The target was arsenate reductase from Pseudomonadota (possibly one domain of it), an enzyme that reduces arsenate to arsenite.

Target sequence: MFTIYHNPRCSKSRQTLALLEEQAQKVNKDIAIVEYLKTPLSHDDIRQLLVQLDCSALNMMRVKETEFSEQNLKGANEEVLIDAMANTPKLVERPIVTNGSKAIIGRPPENVLEFF

Starting binder, a 126-residue nanobody: QVQLVESGGGLVQPGGSLRLSCAASGFADEGNGIQRMGWFRQAPGQGLEAVAAIGELGRSTYYADSVKGRFTISRDNSKNTLYLQMNSLRAEDTAVYYCAAPLYAAFLNPRYYDYWGQGTLVTVSS

Here is the predicted structure of the unmutated complex.
Amino acid sequence: MFTIYHNPRCSKSRQTLALLEEQAQKVNKDIAIVEYLKTPLSHDDIRQLLVQLDCSALNMMRVKETEFSEQNLKGANEEVLIDAMANTPKLVERPIVTNGSKAIIGRPPENVLEFF
Amino acid sequence: QVQLVESGGGLVQPGGSLRLSCAASGFADEGNGIQRMGWFRQAPGQGLEAVAAIGELGRSTYYADSVKGRFTISRDNSKNTLYLQMNSLRAEDTAVYYCAAPLYAAFLNPRYYDYWGQGTLVTVSS
């Protein structure tokens, strides 16, 4: 089972989902689509994704977004960054695809193919 | 600018060991910093082959089947250094070894690695 944290307004997110659907069908795996801008990630969801990505909170974030600078997040510690992503979903980099143990960011979208 | 510099290559007999190092610099101003890193190799007349990769925090590792149980990837983020411990070396391990890093998390596909070192030669021969 795969989960994609998806933004349908984002071309990379759409391209990643299309590749994931094509490959998952071949191996009979289901896909859960989470629109994280409508159903925000909790703090625990973010911590779980950080473990699966094996990255710091900063490397899961869109650091060039206006909301990042407006919240003065440069140099902030891990817990502040996690809290910012939970409260401001736009800060989360997209798309994120997970199989429950490992995750990737679909930038480029072809990163999703590493699951297959 | 990002620089990756490999070292530790050389001539070794079959069954021997080598430890490769990759010194990384210049990532402080490249967006979010160093993420995943990997080792790749190219034998004469062959394409690039993925050897191993490691996540930013050093908790997840990936190995090519040909090296599992013999090679160990690690990193020391306080020194910005990536390592590859190569044990039980075989003639087929002879190659130029490259350290590489992507801008985003990538597994083992060299196409998605953006920064590359110059390579260090490993020769396994009697």

The site had two main patches: a loop and its flanking helical residues from target Gln52 to Asn59, and a strand, loop and helix from target Lys102 to Phe115. In the starting design, the binder's CDR1 and CDR2 loops met the first patch, and CDR3 lay across the second. Numbering is sequential along each chain and follows no antibody scheme.

All structures and binding effects described here were computed, and none was measured. Each variant was made from, and compared with, the working design, meaning the best one up to that point.

## Variant 1

Gln35Asn+Gly58Pro made the modelled interaction much weaker. Binder Gln35 had only grazed target Asn59, as binder Gly58 had target Asp54, and the variant had no reliable pose. Such light contacts did not explain the loss, though proline may have restricted the CDR2 backbone.

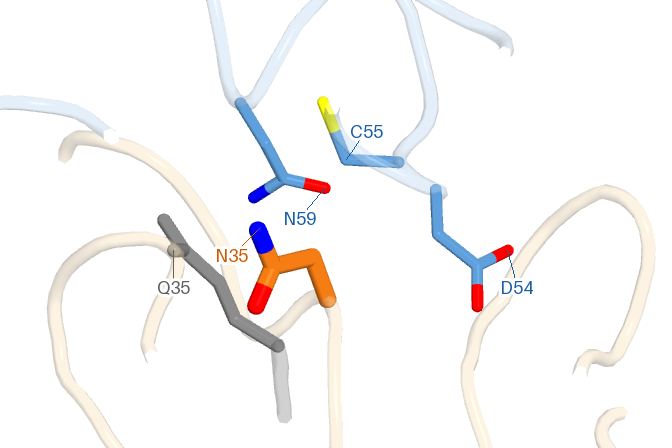
Gln35Asn near target Asp54, Cys55 and Asn59, with the old side chain gray, the new one orange and target residues blue. The close-ups each come from a single predicted structure, whose polar contacts are dashed; the text counts only contacts that most of the models share.

## Variant 2

With Tyr112Glu, predicted affinity fell sharply. The CDR3 tyrosine had rested against target Pro108 and Glu110, and the mutant could not be placed with confidence. Glutamate removed a broad ring and brought negative charge to an acidic surface, so lost packing and repulsion were both plausible causes.

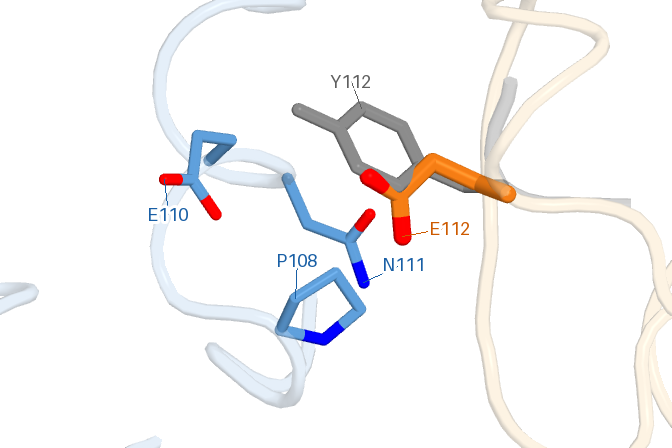
Tyr112Glu laid onto the earlier design's pose, with target Pro108, Glu110 and Asn111.

## Variant 3

Ile34Thr left predicted affinity about the same and was not kept. In CDR1, a marginal contact with target Asn59 became a backbone hydrogen bond, while binder Glu56 gained packing against target Ser56. A new hydrogen bond often adds little, because its partners must give up bonds to water.

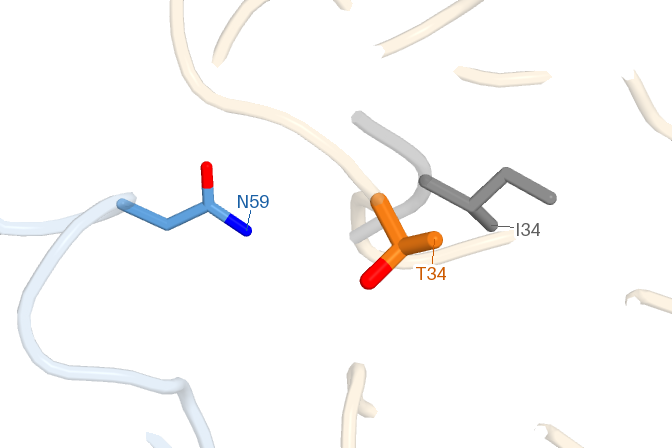
Ile34Thr beside target Asn59.

## Variant 4

Asn32Gly+Gly55Ser was strongly disfavored by the calculation and gave no dependable pose. Binder Asn32 had hydrogen-bonded to target Asn59 and the Leu58 backbone, packing against both and Val63. Binder Gly55 had just reached target Asp54. Removing the CDR1 side chain or adding one in CDR2 could each have been responsible.

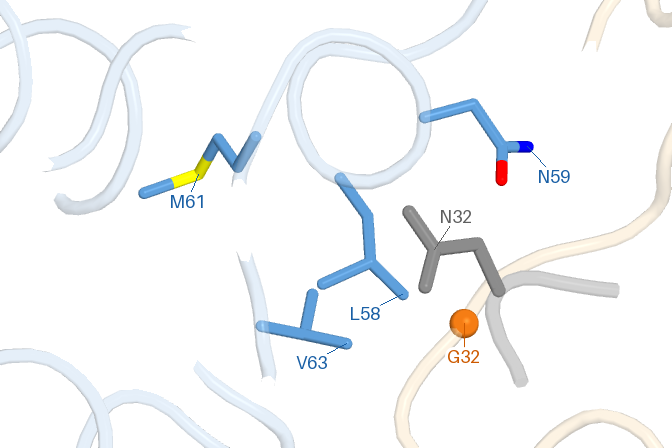
Asn32Gly with target Leu58, Asn59, Met61 and Val63.

## Variant 5

For Glu56Asp+Ala105Asp, predicted affinity was far lower. Binder Glu56 had paired backbones with target Asp54, packed against Cys55 and hydrogen-bonded to Ser56 and Asn59. Binder Ala105 had made a backbone hydrogen bond to target Asn111. No trustworthy pose emerged; the shorter binder Asp56 may have missed its partners, or Asp105 may have been repelled by the acidic helix.

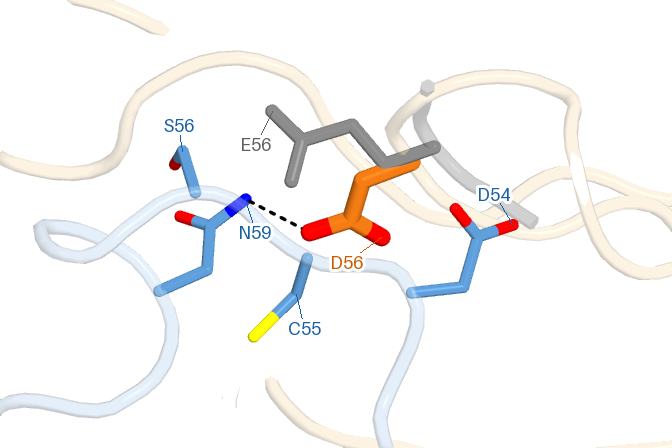
Glu56Asp with target Asp54, Cys55, Ser56 and Asn59.

## Variant 6

Asn32Gly+Ala105Gly+Phe107Thr+Tyr112Phe weakened the modelled interaction and left the pose uncertain. Every mutation trimmed a contacting residue, including binder Phe107, which had lain against target Ile104 and Glu114. Lost contact surface was a reasonable explanation, but no single mutation could be blamed.

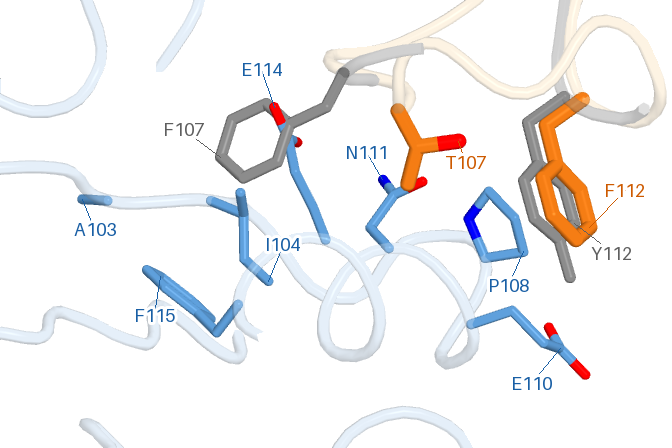
Phe107Thr+Tyr112Phe with target Ile104, Pro108, Glu110, Glu114 and their neighbours.

## Variant 7

Under Asn32Tyr+Phe107Arg, predicted affinity dropped steeply. A bulky ring replaced the small amide bonded to target Leu58 and Asn59, and a charged side chain replaced the ring on hydrophobic target Ile104. Either could have been a poor fit, though no reliable pose showed how.

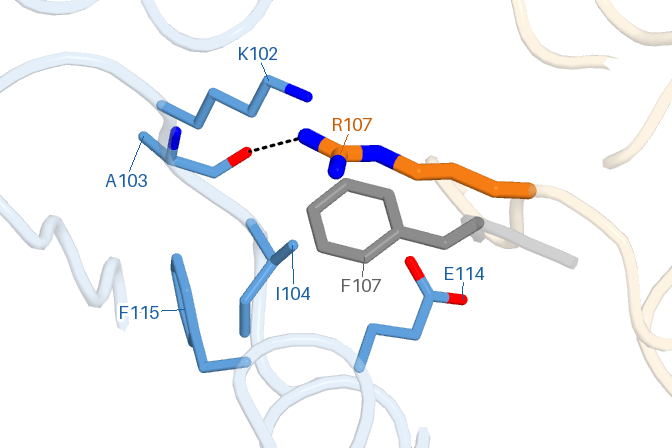
Phe107Arg with target Lys102, Ala103, Ile104, Glu114 and Phe115.

## Variant 8

Leu57Arg+Tyr112Leu raised predicted affinity and replaced the starting sequence as the working design. Binder Leu57 had touched only target Cys55. Arginine lay along target Asp54, Cys55 and Ser56, paired backbones with Asp54 and formed a salt bridge with Glu78, a role suited to its length and charge. Binder Glu56 also gained packing against target Ser56.

In CDR3, Leu112 contacted target Glu110, Asn111 and Glu114, where tyrosine had covered Pro108 and Glu110. The contributions of the two mutations were not separated.

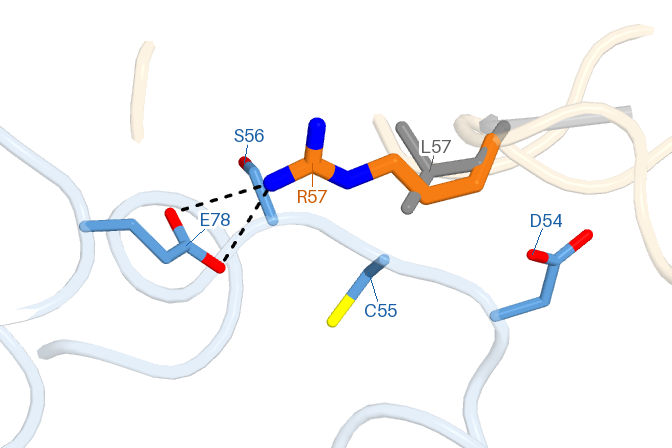
Leu57Arg with target Asp54, Cys55, Ser56 and Glu78.

## Variant 9

Gly55Ser alone made predicted affinity much lower. The glycine had scarcely touched target Asp54, yet the serine variant had no convincing pose. CDR2 probably needed glycine's small size or backbone freedom here, which might also have accounted for variant 4.

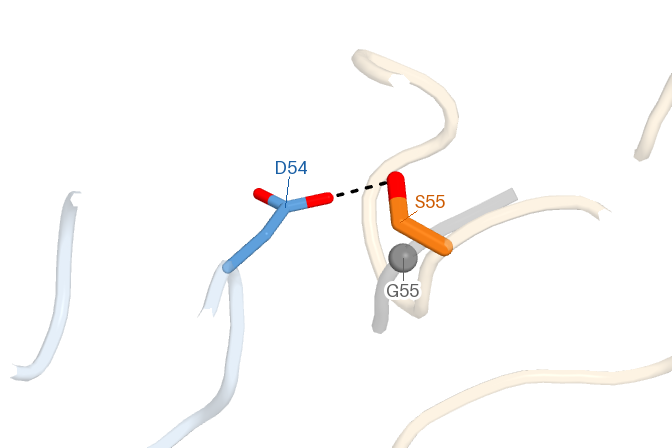
Gly55Ser beside target Asp54.

## Variant 10

With Asn32Gly+Ser60Arg+Ala105Thr+Ala106Pro, the modelled interaction became far weaker. In the working design, binder Asn32 had contacted target Met61, Val63 and Glu93, binder Ser60 had held target Asp54, and both alanines had sat by target Asn111. Arginine might have crowded the target loop, but with no reliable pose the cause stayed open.

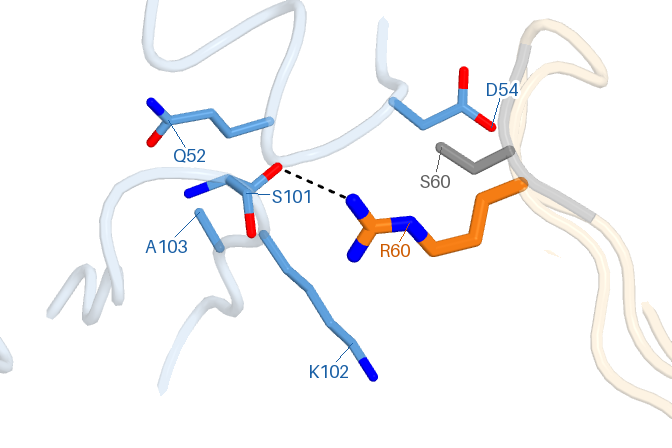
Ser60Arg with target Gln52, Asp54, Ser101, Lys102 and Ala103.

## Variant 11

Tyr104Asn+Leu112Arg was heavily disfavored by the calculation, and its placement was unresolved. Binder Tyr104 had hydrogen-bonded to target Glu93 and packed against it, Ile105 and Arg107, a span asparagine was unlikely to cover. Binder Leu112 had lain on target Glu110, Asn111 and Glu114; any attraction between arginine and those glutamates did not rescue the pair.

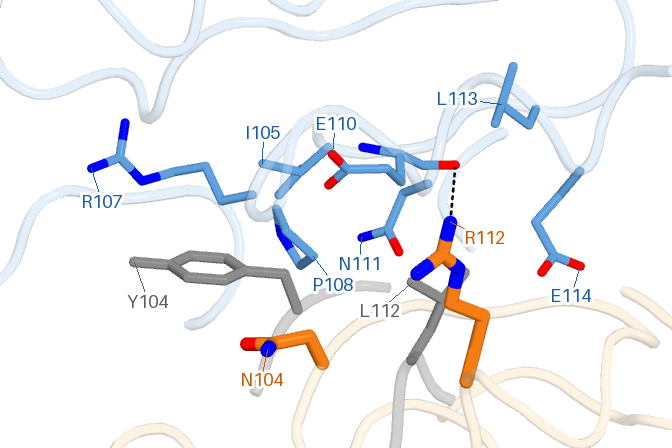
Tyr104Asn+Leu112Arg with target Ile105, Arg107, Glu110, Asn111, Glu114 and their neighbours.

## Variant 12

Ala106Pro strengthened the modelled interaction and was carried forward. Alanine had only skimmed target Asn111 and Glu114, whereas proline packed against Glu114, although binder Ala105 lost its backbone hydrogen bond to target Asn111. The ring may also have stiffened CDR3 in a suitable shape. The loss in variant 10 therefore depended on the accompanying mutations.

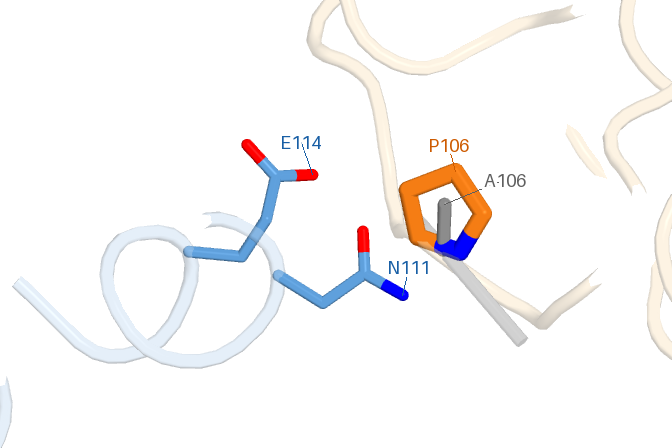
Ala106Pro beside target Asn111 and Glu114.

## Variant 13

After Gln35Ile+Phe107Ser, predicted affinity fell a long way. Binder Phe107 had nestled among target Lys102, Ile104, Glu114 and Phe115, with a backbone hydrogen bond to Glu114. Serine hardly reached target Glu114, which also lost its packing with binder Pro106 and its bond to binder Asn109.

In CDR1, Ile35 kept the packing against target Asn59 but lost glutamine's hydrogen bond, while binder Asn32 gained one to the target Leu58 backbone. The missing ring seemed the likelier cause.

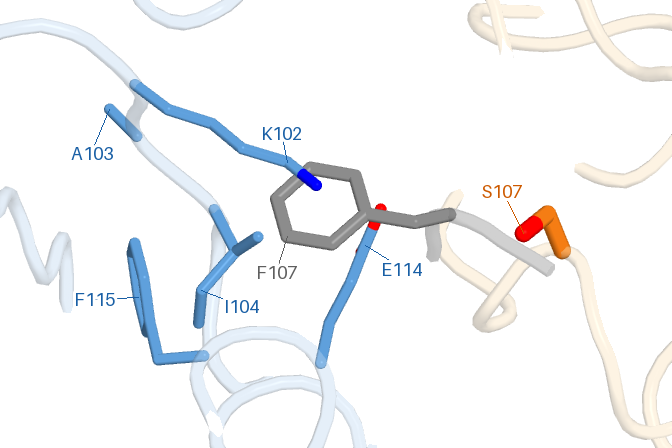
Phe107Ser with target Lys102, Ala103, Ile104, Glu114 and Phe115.

## Variant 14

Asn32Gly+Gln35Ile+Ser60Ile+Ala105Thr gave higher predicted affinity and became the working design. Binder positions 32 and 35 gave up hydrogen bonds to target Asn59, but Ile35 packed against target Cys55 as well as Asn59. Binder Ile60 lost serine's side-chain bond to target Asp54, kept the backbone bond and extended its packing to target Gln52.

Where alanine had made only faint contact, binder Thr105 pressed against target Ile105 and hydrogen-bonded to its backbone. Packing against target Glu114 shifted from binder Pro106 to Asn109. Together, the branched side chains seemed to repay the lost polar contacts.

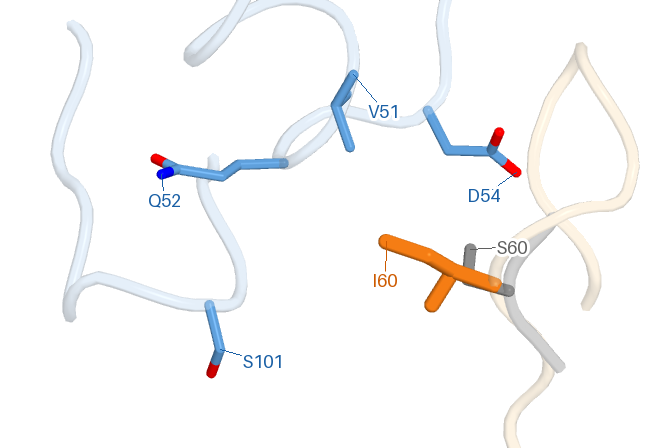
Ser60Ile with target Val51, Gln52, Asp54 and Ser101.

## Variant 15

Gly55Ser+Phe107Ser greatly weakened the modelled interaction, leaving no credible pose. It removed the ring seated among target Lys102, Ile104, Glu114 and Phe115, but Gly55Ser had already been damaging alone, so this said little more about the ring.

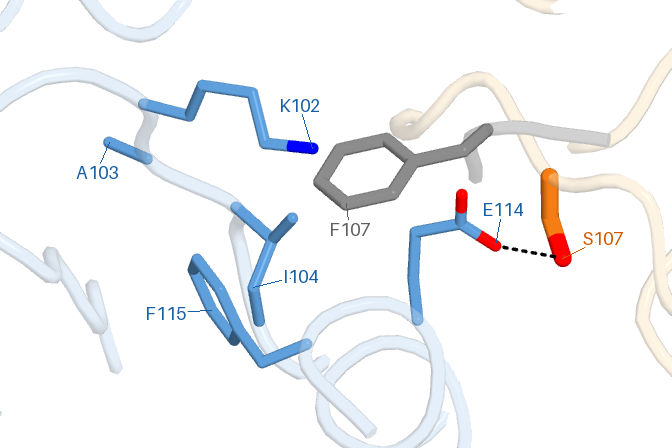
Phe107Ser amid target Lys102, Ala103, Ile104, Glu114 and Phe115.

## Variant 16

With Pro106His, predicted affinity was much lower. Histidine packed against target Ile104 and Glu114, where proline had by then made little contact. However, binder Thr105 traded its packing and hydrogen bond with target Ile105 for a bond to target Asn111, and binder Tyr62 left target Lys102. The larger ring apparently gained contact at its neighbours' expense.

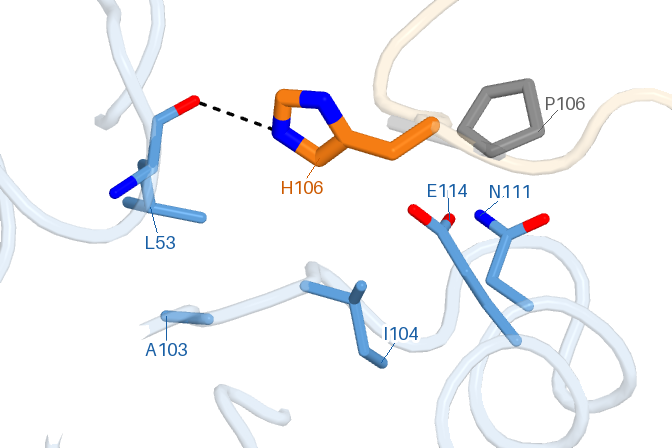
Pro106His with target Leu53, Ala103, Ile104, Asn111 and Glu114.

## Variant 17

Arg36Leu+Glu56Tyr+Asn109Lys+Leu112Tyr was strongly disfavored by the calculation and could not be reliably positioned. Leucine could not reproduce binder Arg36's hydrogen bond to the target Leu53 backbone, and tyrosine was unlikely to preserve binder Glu56's bonds to target Ser56 and Asn59. Both CDR3 mutations altered residues lying on target Glu114, so several causes were possible.

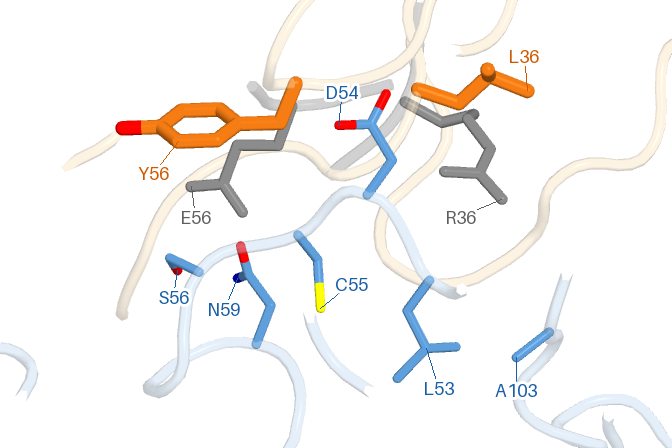
Arg36Leu+Glu56Tyr with target Leu53, Asp54, Cys55, Ser56, Asn59 and Ala103.

## Variant 18

Glu30Phe+Glu56Asn+Arg57Lys+Arg59Lys lowered predicted affinity. Binder Asn56 lacked glutamate's hydrogen bonds to target Ser56 and Asn59, and binder Lys57 lacked the salt bridge to target Glu78 despite keeping the charge. Binder position 30, already peripheral, made no lasting contact. New packing of binder Lys59 against target Asp54 and a backbone bond from binder Gly32 to target Ser56 apparently did not compensate.

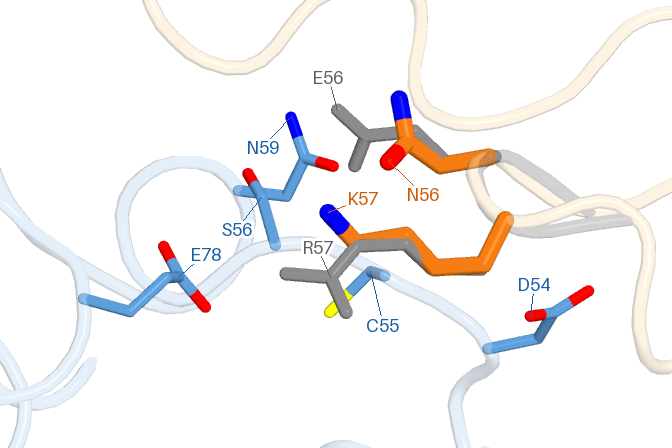
Glu56Asn+Arg57Lys with target Asp54, Cys55, Ser56, Asn59 and Glu78.

## The resulting design

Variant 14 was the best overall, with far higher predicted affinity than the start and a confidently modelled interface. It carried Asn32Gly+Gln35Ile+Leu57Arg+Ser60Ile+Ala105Thr+Ala106Pro+Tyr112Leu.

Final sequence: QVQLVESGGGLVQPGGSLRLSCAASGFADEGGGIIRMGWFRQAPGQGLEAVAAIGERGRITYYADSVKGRFTISRDNSKNTLYLQMNSLRAEDTAVYYCAAPLYTPFLNPRLYDYWGQGTLVTVSS

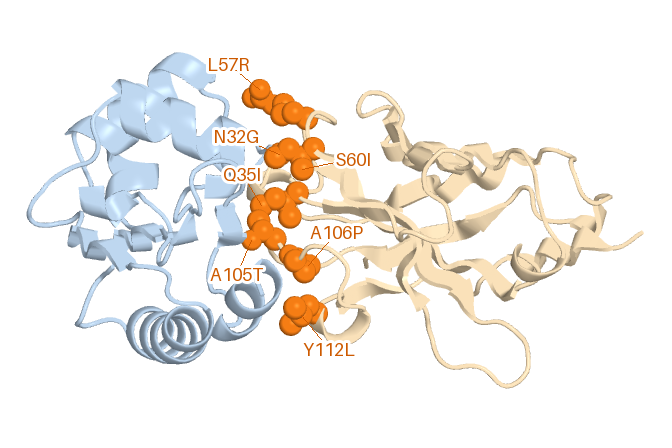
The whole final complex, with the target pale blue, the binder pale orange and side chains that differ from the start as orange spheres.

## What the predictions favored

Around target Asp54, the predictions favored backbone hydrogen bonds from binder residues 56 to 60, with Glu56 reaching target Ser56 and Asn59, and Arg57 reaching target Glu78. Isoleucines at binder positions 35 and 60 added packing, and binder Arg36 bonded to the target Leu53 backbone.

At the other patch, they favored aromatic rings at binder positions 104 and 107, threonine at 105 against the target strand, proline at 106 and an uncharged, hydrophobic leucine at 112. Binder residues 107 to 109 held target Glu114 through backbone hydrogen bonds. Most side-chain preferences were inferred from combined mutations; only Ala106Pro was an isolated gain.

The clearest binder changes to avoid, each disfavored alone, were serine in place of Gly55, glutamate at 112 and bulky histidine at 106. Every variant that replaced binder Glu56, Tyr104 or Phe107 also had lower predicted affinity, so the predictions favored keeping that long acidic side chain and both rings.